Student: The target is a DinB family protein from Actinomycetota: MDRDALLGREDEAWSAFVDAFAGLPDDRREVEGVVPGWSVKDLVWHCGYWADYVGDVLERISAGQPEPPDQDWEALNTMVAEDGKRLPWDEVIVAAERGRDRARAALIAMSDVTDAAASEFTDETFDHYEEHTAEIAAFAAAGKG

The starting antibody Fv is: VH: QVQLQESGPGLVKPSETLSLTCTVSGFSDVSNKIHWVRQAPGKGLEWLGVIIGPVMNLYNTPFTSRLTISVDTSKNQFSLKLSSVTAADTAVYYCARFRGRKFRHWGQGTLVTVSS VL: EIVLTQSPDFQSVTPKEKVTITCRASQSVWPSLHWYQQKPDQSPKLLIKHASVLLSGIPSRFSGSGSGTDFTLTINSLEAEDAATYYCQQSYNFRVTFGQGTKLEIK

This is the structural model for those sequences.
């Protein structure tokens, strides 16, 4: 069924995401340049934020409430990243795991997983994790720190 | 507002290297992946490749020996080089922004003709 | 490589008709299947993401469906401006592939 397929893909993508950075030495986690201006820590924070965001979206859909309003997503990403740069790694990973857990719980709690809900979950969980997993893997393979 | 613009020579001789630049503006998002896609006259879309990170490229298999994609982040410019071209490489070349695993923004495309 | 096979390659159509275009993937790719429209001398334009979700600003006469390996783009009441070539694209992995295209022309 569609919900179980989505949850399975999310779990697989999250596991691959964690594996991509789990082997990095501590001193490489905050080295910028995985993508311009961003470190592995920044990407973990970023992915956790958007997983948490889609959890909120799905919760609103389930409650029959309006989705969050559109905003300048580029500016939001920048502001969110600056907040995460101030946090230690341990807090970032815990927050990212909480964001992931919220997204999964919201999908599980939906009585009817609409195509729109499935699409939102896909965009902000496993597609998003997989995109940044590839970047982290390339950074790790470069062998510099 | 994201905008993409391809530029480069419209005519390239056989056996030479085709070289194109994609200039991106309105870019502030960490998720900018610029892919190259081409379309031979009257034919379909053919994905060429993307640069992932500082040293990693992913190329469509037929092009792995001839294709180089690079980026100059200080200028927001992405480059494509295709070596040893033949008439079969005549096409419109697009750069396109791949975000959320989809191509939402495309350049206008630039025609490159391979002819002696 | 994930191969996408579209059908038909070409269709001559009459305004107001319902038009159906199919895309078959060589393996399961749901929900990672998207549809593009390309009008003559224009860049492709994304119409439908994740098999069935219409992008903002796309007319409601367009719809998508499918799961697993079999996907369909439908135009419920064709308009003259819909004369274009349509492509499916999979994003199941980073090695992106496109279908070969379906060209619609007005009779």
């Amino acid at each position: 069924m569609d919900r179980d397929a989505l949850l399975g893909r999310e779990d697989e993508a999250w596991s691959a995401f964690v594996d991509a950075f789990a082997g990095l030495p501590d001193d490489r986690r905050e080295v910028e340049g995985v993508v311009p201006g961003w470190s592995v820590k920044d990407l973990v924070w970023h992915c956790g934020y958007w997983a948490d965001y889609v959890g909120d979206v799905l919760e609103r859909i389930s409650a029959g409430q309006p989705e969050p309003p559109d905003q300048d997503w580029e500016a939001l990403n920048t502001m969110v990243a600056e907040d995460g740069k101030r946090l230690p790694w341990d807090e970032v990973i815990v927050a990212a795991e909480r964001g992931r857990d919220r997204a999964r719980a919201a999908l599980i709690a939906m009585s009817d997983v609409t195509d729109a809900a499935a699409s939102e979950f896909t965009d902000e969980t496993f597609d998003h994790y997989e995109e940044h997993t590839a970047e982290i893997a390339a950074f790790a393979a470069a062998g510099k720190g | 507002q994201v905008q993409l613009q391809e530029s480069g020579p419209g005519l390239v001789k056989p056996s030479e290297t085709l070289s194109l630049t994609c200039t991106v503006s309105g870019f502030s998002d960490v998720s900018n992946k610029i892919h190259w896609v081409r379309q031979a006259p009257g034919k379909g879309l053919e994905w060429l490749g993307v640069i992932i990170g500082p040293v990693m490229n992913l190329y469509n298999t037929p092009f792995t020996s001839r294709l180089t994609i690079s980026v100059d982040t200080s200028k927001n410019q992405f480059s494509l080089k295709l070596s040893s071209v033949t008439a079969a490489d005549t096409a419109v070349y697009y750069c396109a922004r791949f975000r959320g695993r989809k191509f939402r923004h495309w350049g206008q495309g630039t025609l490159v003709t391979v002819s002696s | 490589e994930i191969v996408l096979t579209q059908s038909p390659d070409f269709q001559s159509v009459t305004p107001k008709e319902k038009v159906t275009i199919t895309c078959r993937a060589s393996q399961s790719v749901w929900p990672s299947l998207h549809w593009y429209q390309q009008k003559p001398d224009q860049s492709p334009k994304l119409l439908i993401k994740h098999a069935s979700v219409l992008l903002s600003g796309i007319p409601s006469r367009f719809s998508g469906s499918g799961s697993g390996t079999d996907f369909t783009l439908t135009i419920n009441s064709l308009e003259a401006e819909d004369a274009a070539t349509y492509y499916c694209q999979q994003s199941y992995n980073f090695r992106v592939t496109f279908g070969q295209g379906t060209k619609l022309e007005i009779k």

Tutor: Every structure and binding outcome here is a computed prediction, and none comes from an experiment.

Student: Numbering sequentially along each chain, what does VH Ser28→His/Gly53→Phe with VL Pro31→Phe/Lys49→Asn do?

Tutor: Predicted affinity is far lower than the start's, and no reliable binding mode emerges. Originally, VH Ser28 hydrogen-bonds to target Glu74 and VL Lys49 forms a salt bridge with target Asp123. Losing these may matter, but no single swap can be blamed.

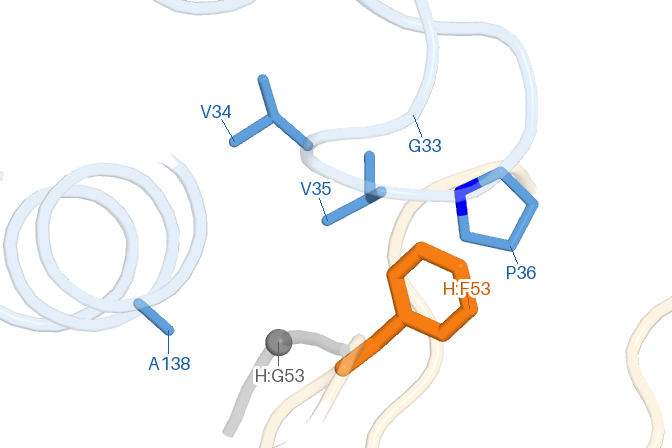
VH Gly53→Phe near target Val34, Val35 and Ala138, with the old residue gray, the new orange and the target's blue. The close-ups each come from a single predicted structure, whose polar contacts are dashed; the description keeps to bonds found in a majority of the models.

Student: What about VH Val30→Pro/Val55→Thr/Arg101→Gly with VL Pro31→Phe?

Tutor: This mutant is computed to be strongly unfavorable, and its placement is uncertain. Glycine cannot keep VH Arg101's salt bridges to target Asp127 and Glu130, one plausible cost among several.

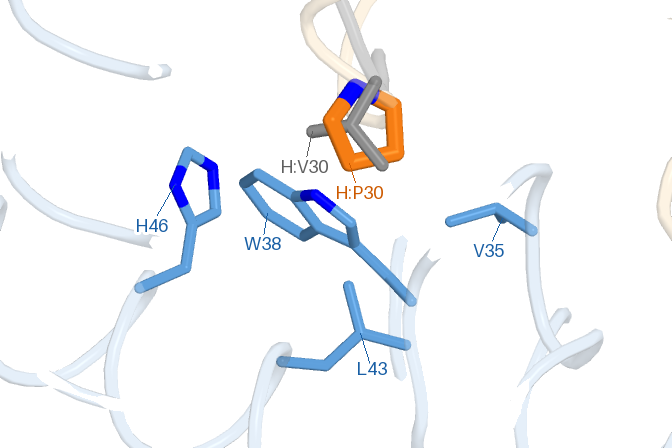
VH Val30→Pro beside target Val35, Trp38 and His46.

Student: And VL Pro31→Ile alone?

Tutor: Predicted affinity is about unchanged, so the start remains the incumbent. Proline rests against target Thr122 and Phe126, whereas isoleucine meets target Met1 and Ala118, perhaps an even trade of packing surfaces.

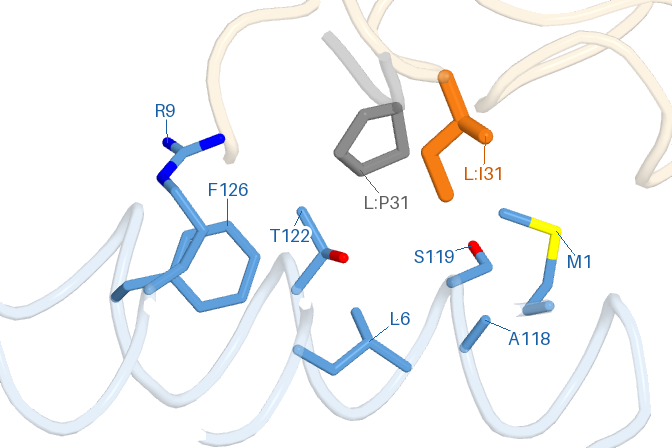
VL Pro31→Ile among target Met1, Ala118, Thr122 and Phe126.

Student: How does VL Ser32→Asp fare?

Tutor: Predicted affinity increases greatly, making this the incumbent. The contacts don't explain it: serine's hydrogen bond to target Arg9 disappears, and aspartate sits near the like charge of target Asp127. Longer-range attraction to that arginine is one possibility.

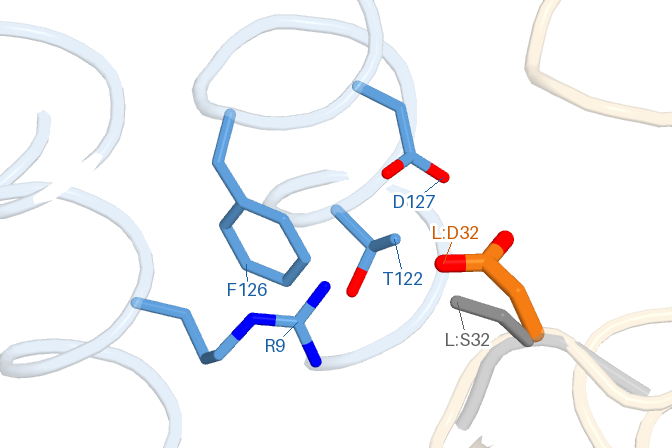
VL Ser32→Asp near target Arg9 and Asp127.

Student: What happens with VL Ser52→Lys?

Tutor: It is predicted to be harmless, without benefit, and isn't kept. A hydrogen bond to target Asp115 gives way to simple packing, with no salt bridge there despite the opposite charges.

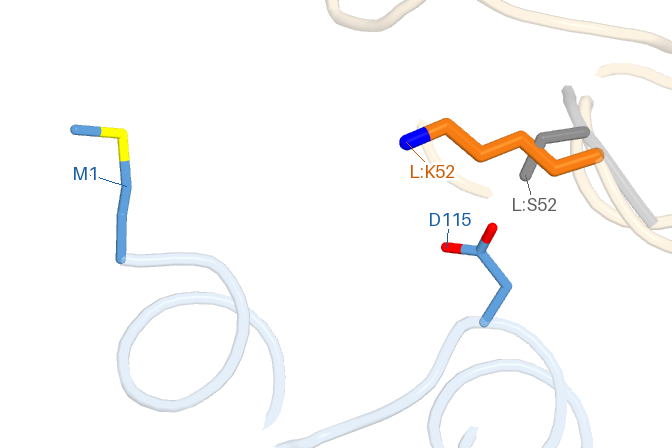
VL Ser52→Lys beside target Asp115.

Student: And VH Val30→Ile?

Tutor: Predicted affinity hardly moves, so valine stays. This CDR-H1 residue already nestles against target Val35, Trp38, His46 and His132. The longer isoleucine also reaches target Leu43, to no evident advantage.

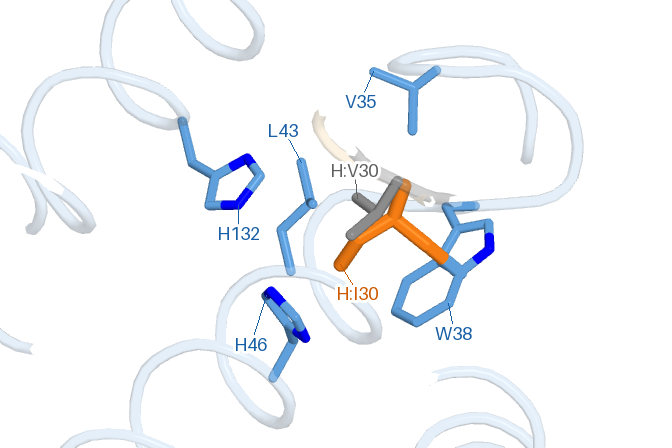
VH Val30→Ile among target Trp38, Leu43, His46 and His132.

Student: What does VL Trp30→Gly do?

Tutor: It is expected to reduce affinity sharply, and the complex can't be modelled with confidence. The CDR-L1 tryptophan covers target Met1, Ala5 and Leu6, while its backbone hydrogen-bonds to target Arg9. Having no side chain at all may leave the loop too flexible.

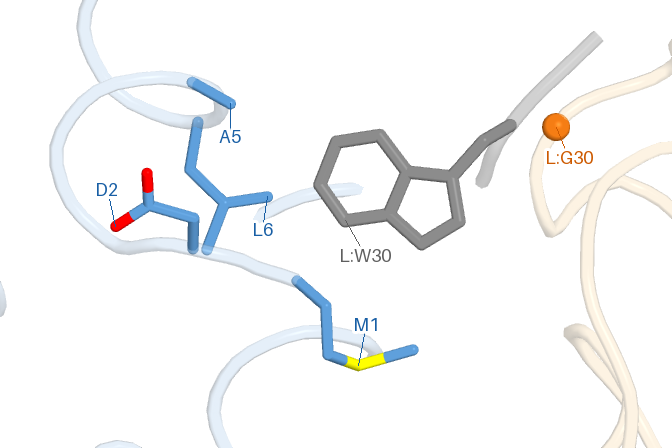
VL Trp30→Gly near target Met1, Ala5 and Leu6.

Student: How about VH Lys102→Arg?

Tutor: That swap is predicted to be helpful and is carried forward. Both residues form a salt bridge from CDR-H3 to target Asp123. Arginine's broad, flat charged group may fit the carboxylate better.

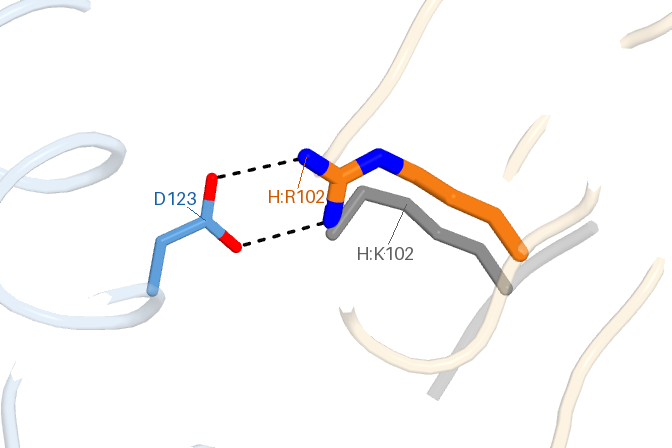
VH Lys102→Arg beside target Asp123.

Student: What comes of VH Lys33→Thr/Pro54→Glu/Met56→Leu with VL Trp30→Asp?

Tutor: Predicted affinity is higher, and all four swaps join the incumbent. VH Glu54 gains a salt bridge to target Lys144, while VH Thr33 gives up one to target Glu135 and VH Leu56 only grazes target Ala138. VL Asp30 keeps the contact with target Met1 and the backbone bond to target Arg9, so tryptophan is dispensable here. The new bridge may help, but its share isn't isolated.

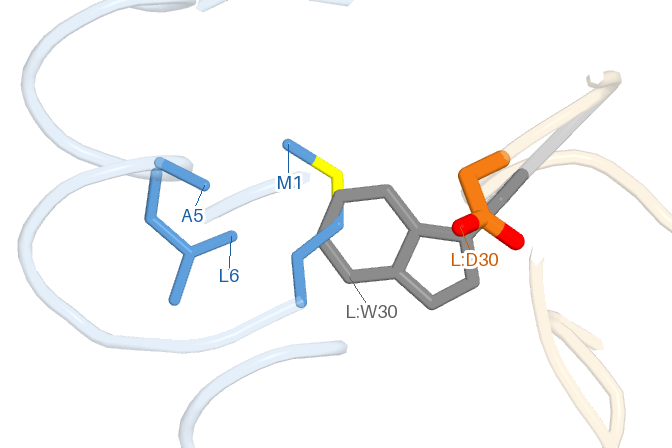
VL Trp30→Asp near target Met1, Ala5 and Leu6.

Student: And VH Val30→Gly?

Tutor: It is computed to be neutral, leaving the incumbent in place. Packing against target Trp38 and His46 is lost, while VH Arg99 gains a salt bridge to target Glu74. Either that compensates or the packing contributes little.

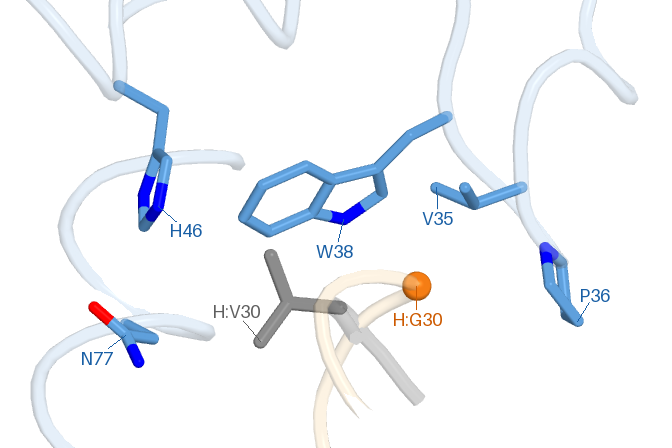
VH Val30→Gly near target Val35, Pro36, Trp38 and His46.

Student: What about VH Gly26→Phe/Asp29→Phe/Val30→Ile with VL Phe94→Tyr?

Tutor: Predicted affinity stays about level, and none is kept. VH Phe29 leans on target Pro36, VH Ile30 adds target Leu43, Asn77 and His132, and VL Tyr94 hydrogen-bonds to target Glu131's backbone. CDR-H2, however, loses contact with target Ala134 and Ala142, possibly cancelling the gains.

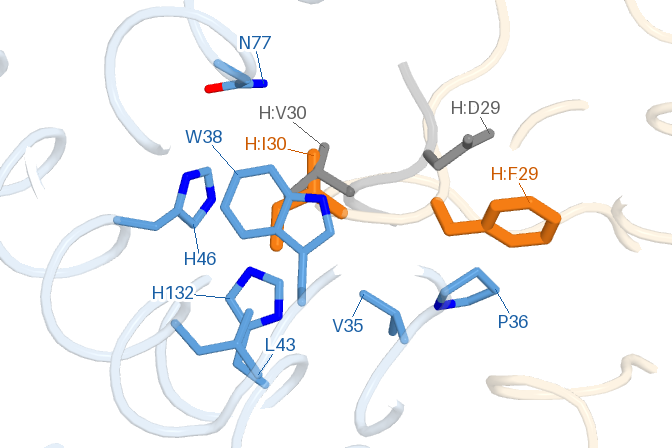
VH Asp29→Phe/Val30→Ile among target Pro36, Trp38, Leu43 and His132.

Student: How does VH Val30→Pro/Ile34→Leu/Arg101→Gly with VL Val53→Thr do?

Tutor: It is predicted to be very harmful. VH Gly101 retains a backbone bond to target Glu131 but loses the salt bridges to target Asp127 and Glu130. VH Pro30 still touches target Trp38, though nearby VH Ser28 loses its backbone bond to target Glu74. Both mutants carrying this glycine also carry this proline, so their effects can't be separated.

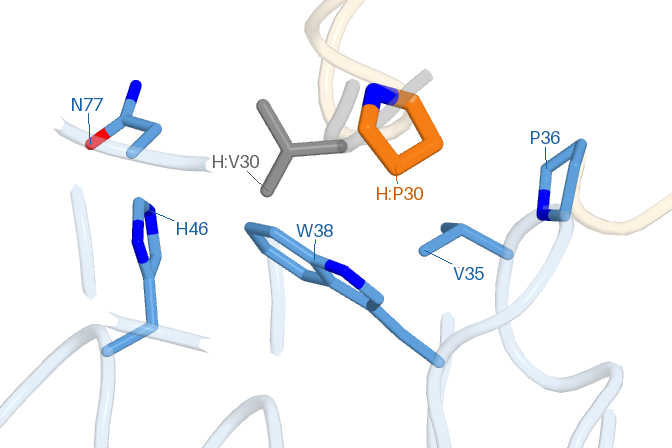
VH Val30→Pro beside target Val35, Pro36 and Trp38.

Student: And VL Pro31→Met?

Tutor: Predicted affinity decreases steeply. Methionine keeps target Met1 but leaves target Thr122 and Phe126, and VL Asp30 exchanges its backbone bond to target Arg9 for a salt bridge. Isoleucine gives up the same packing without penalty in the starting design, so that loss is an incomplete explanation. A shifted loop may contribute.

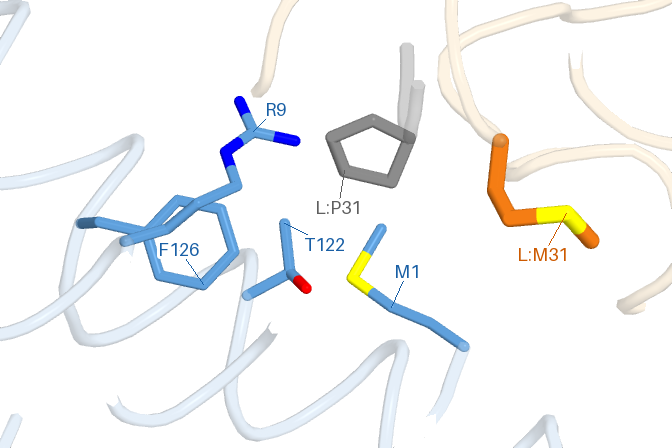
VL Pro31→Met among target Met1, Arg9, Thr122 and Phe126.

Student: What does VH Phe27→Trp/Gly53→Leu/Gly100→Ser with VL Asp30→Glu do?

Tutor: The combination is computed to be unfavorable. VH Leu53 gains packing against target Val35, Glu135 and Ala138, but its neighbours VH Ile52 and VH Val55 lose contacts, suggesting crowding. VH Ser100 also lacks glycine's backbone bond to target Glu131. Any of the swaps could contribute.

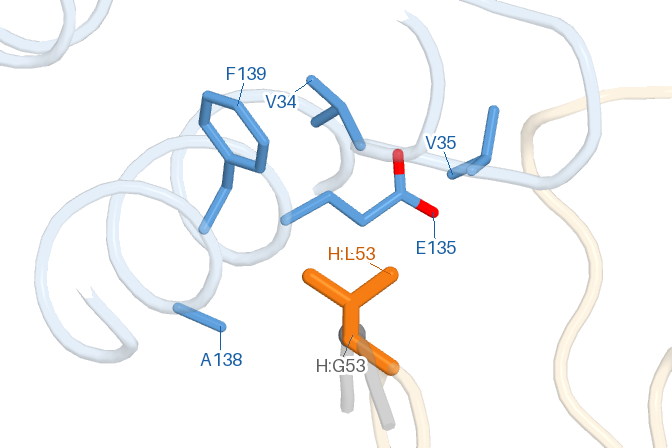
VH Gly53→Leu near target Val35, Glu135 and Ala138.

Student: What about VL Asp32→Arg?

Tutor: Predicted affinity is lower, even though arginine forms salt bridges with target Asp127 and Glu130. It also brings positive charge close to target Arg9, and VH Arg101 already pairs with both acids. Charge matching with that target arginine may matter more, which would also fit aspartate's advantage over serine.

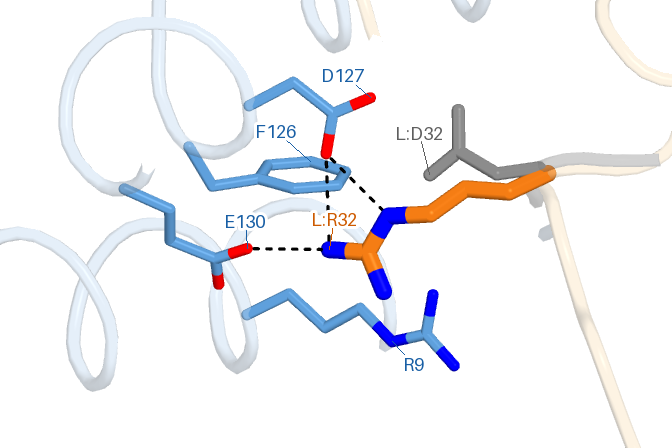
VL Asp32→Arg among target Arg9, Asp127 and Glu130.

Student: And VH Arg102→Tyr?

Tutor: This is expected to reduce affinity. Tyrosine touches and hydrogen-bonds to target Asp123 but cannot form the salt bridge, suggesting that positive charge matters here.

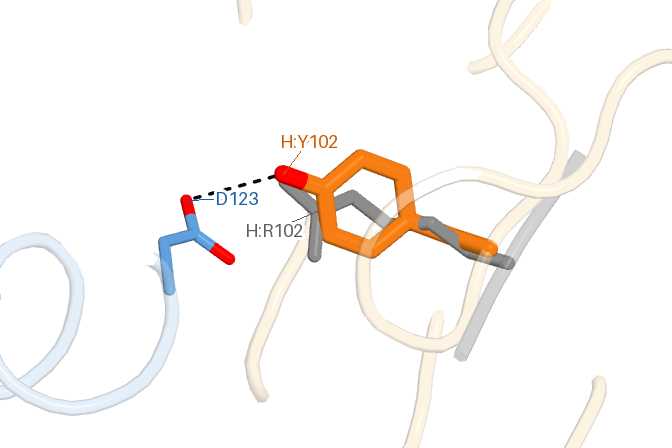
VH Arg102→Tyr beside target Asp123.

Student: Which design ranks highest overall?

Tutor: The one with VH Lys33→Thr/Pro54→Glu/Met56→Leu/Lys102→Arg and VL Trp30→Asp/Ser32→Asp. Its predicted affinity is far higher than the start's, and its interface is confidently modelled: VH: QVQLQESGPGLVKPSETLSLTCTVSGFSDVSNTIHWVRQAPGKGLEWLGVIIGEVLNLYNTPFTSRLTISVDTSKNQFSLKLSSVTAADTAVYYCARFRGRRFRHWGQGTLVTVSS VL: EIVLTQSPDFQSVTPKEKVTITCRASQSVDPDLHWYQQKPDQSPKLLIKHASVLLSGIPSRFSGSGSGTDFTLTINSLEAEDAATYYCQQSYNFRVTFGQGTKLEIK

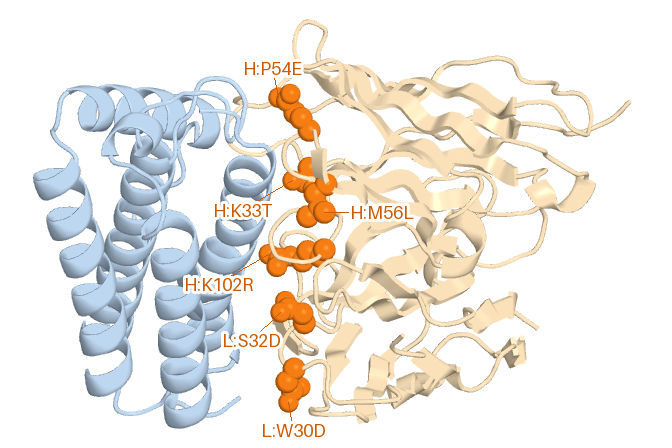
The whole final complex, target pale blue and binder pale orange, with side chains that differ from the start as orange spheres.

Student: So what does this target want from a binder?

Tutor: The predictions favor positive CDR-H3 side chains facing the target's acidic helix. VH Arg102 pairs with target Asp123, where arginine outranks lysine and tyrosine. VH Arg101 pairs with target Asp127 and Glu130, and VH Arg99 with target Glu131, though neither is tested alone.

Near target Arg9, they favor aspartate at VL 32, the clearest gain from a single swap. VL 31 suits proline, with isoleucine tolerated in the starting design, and VL 30 accepts tryptophan or, alongside other swaps, aspartate. An acid at VH 54 facing target Lys144 may help, while VH 30 takes valine, isoleucine or glycine about equally.

They disfavor glycine at VL 30, methionine at VL 31, arginine at VL 32, and mutants combining VH Pro30 with VH Gly101. Extra packing or salt bridges alone don't ensure higher predicted affinity, so each swap needs weighing against nearby charges and the contacts it displaces.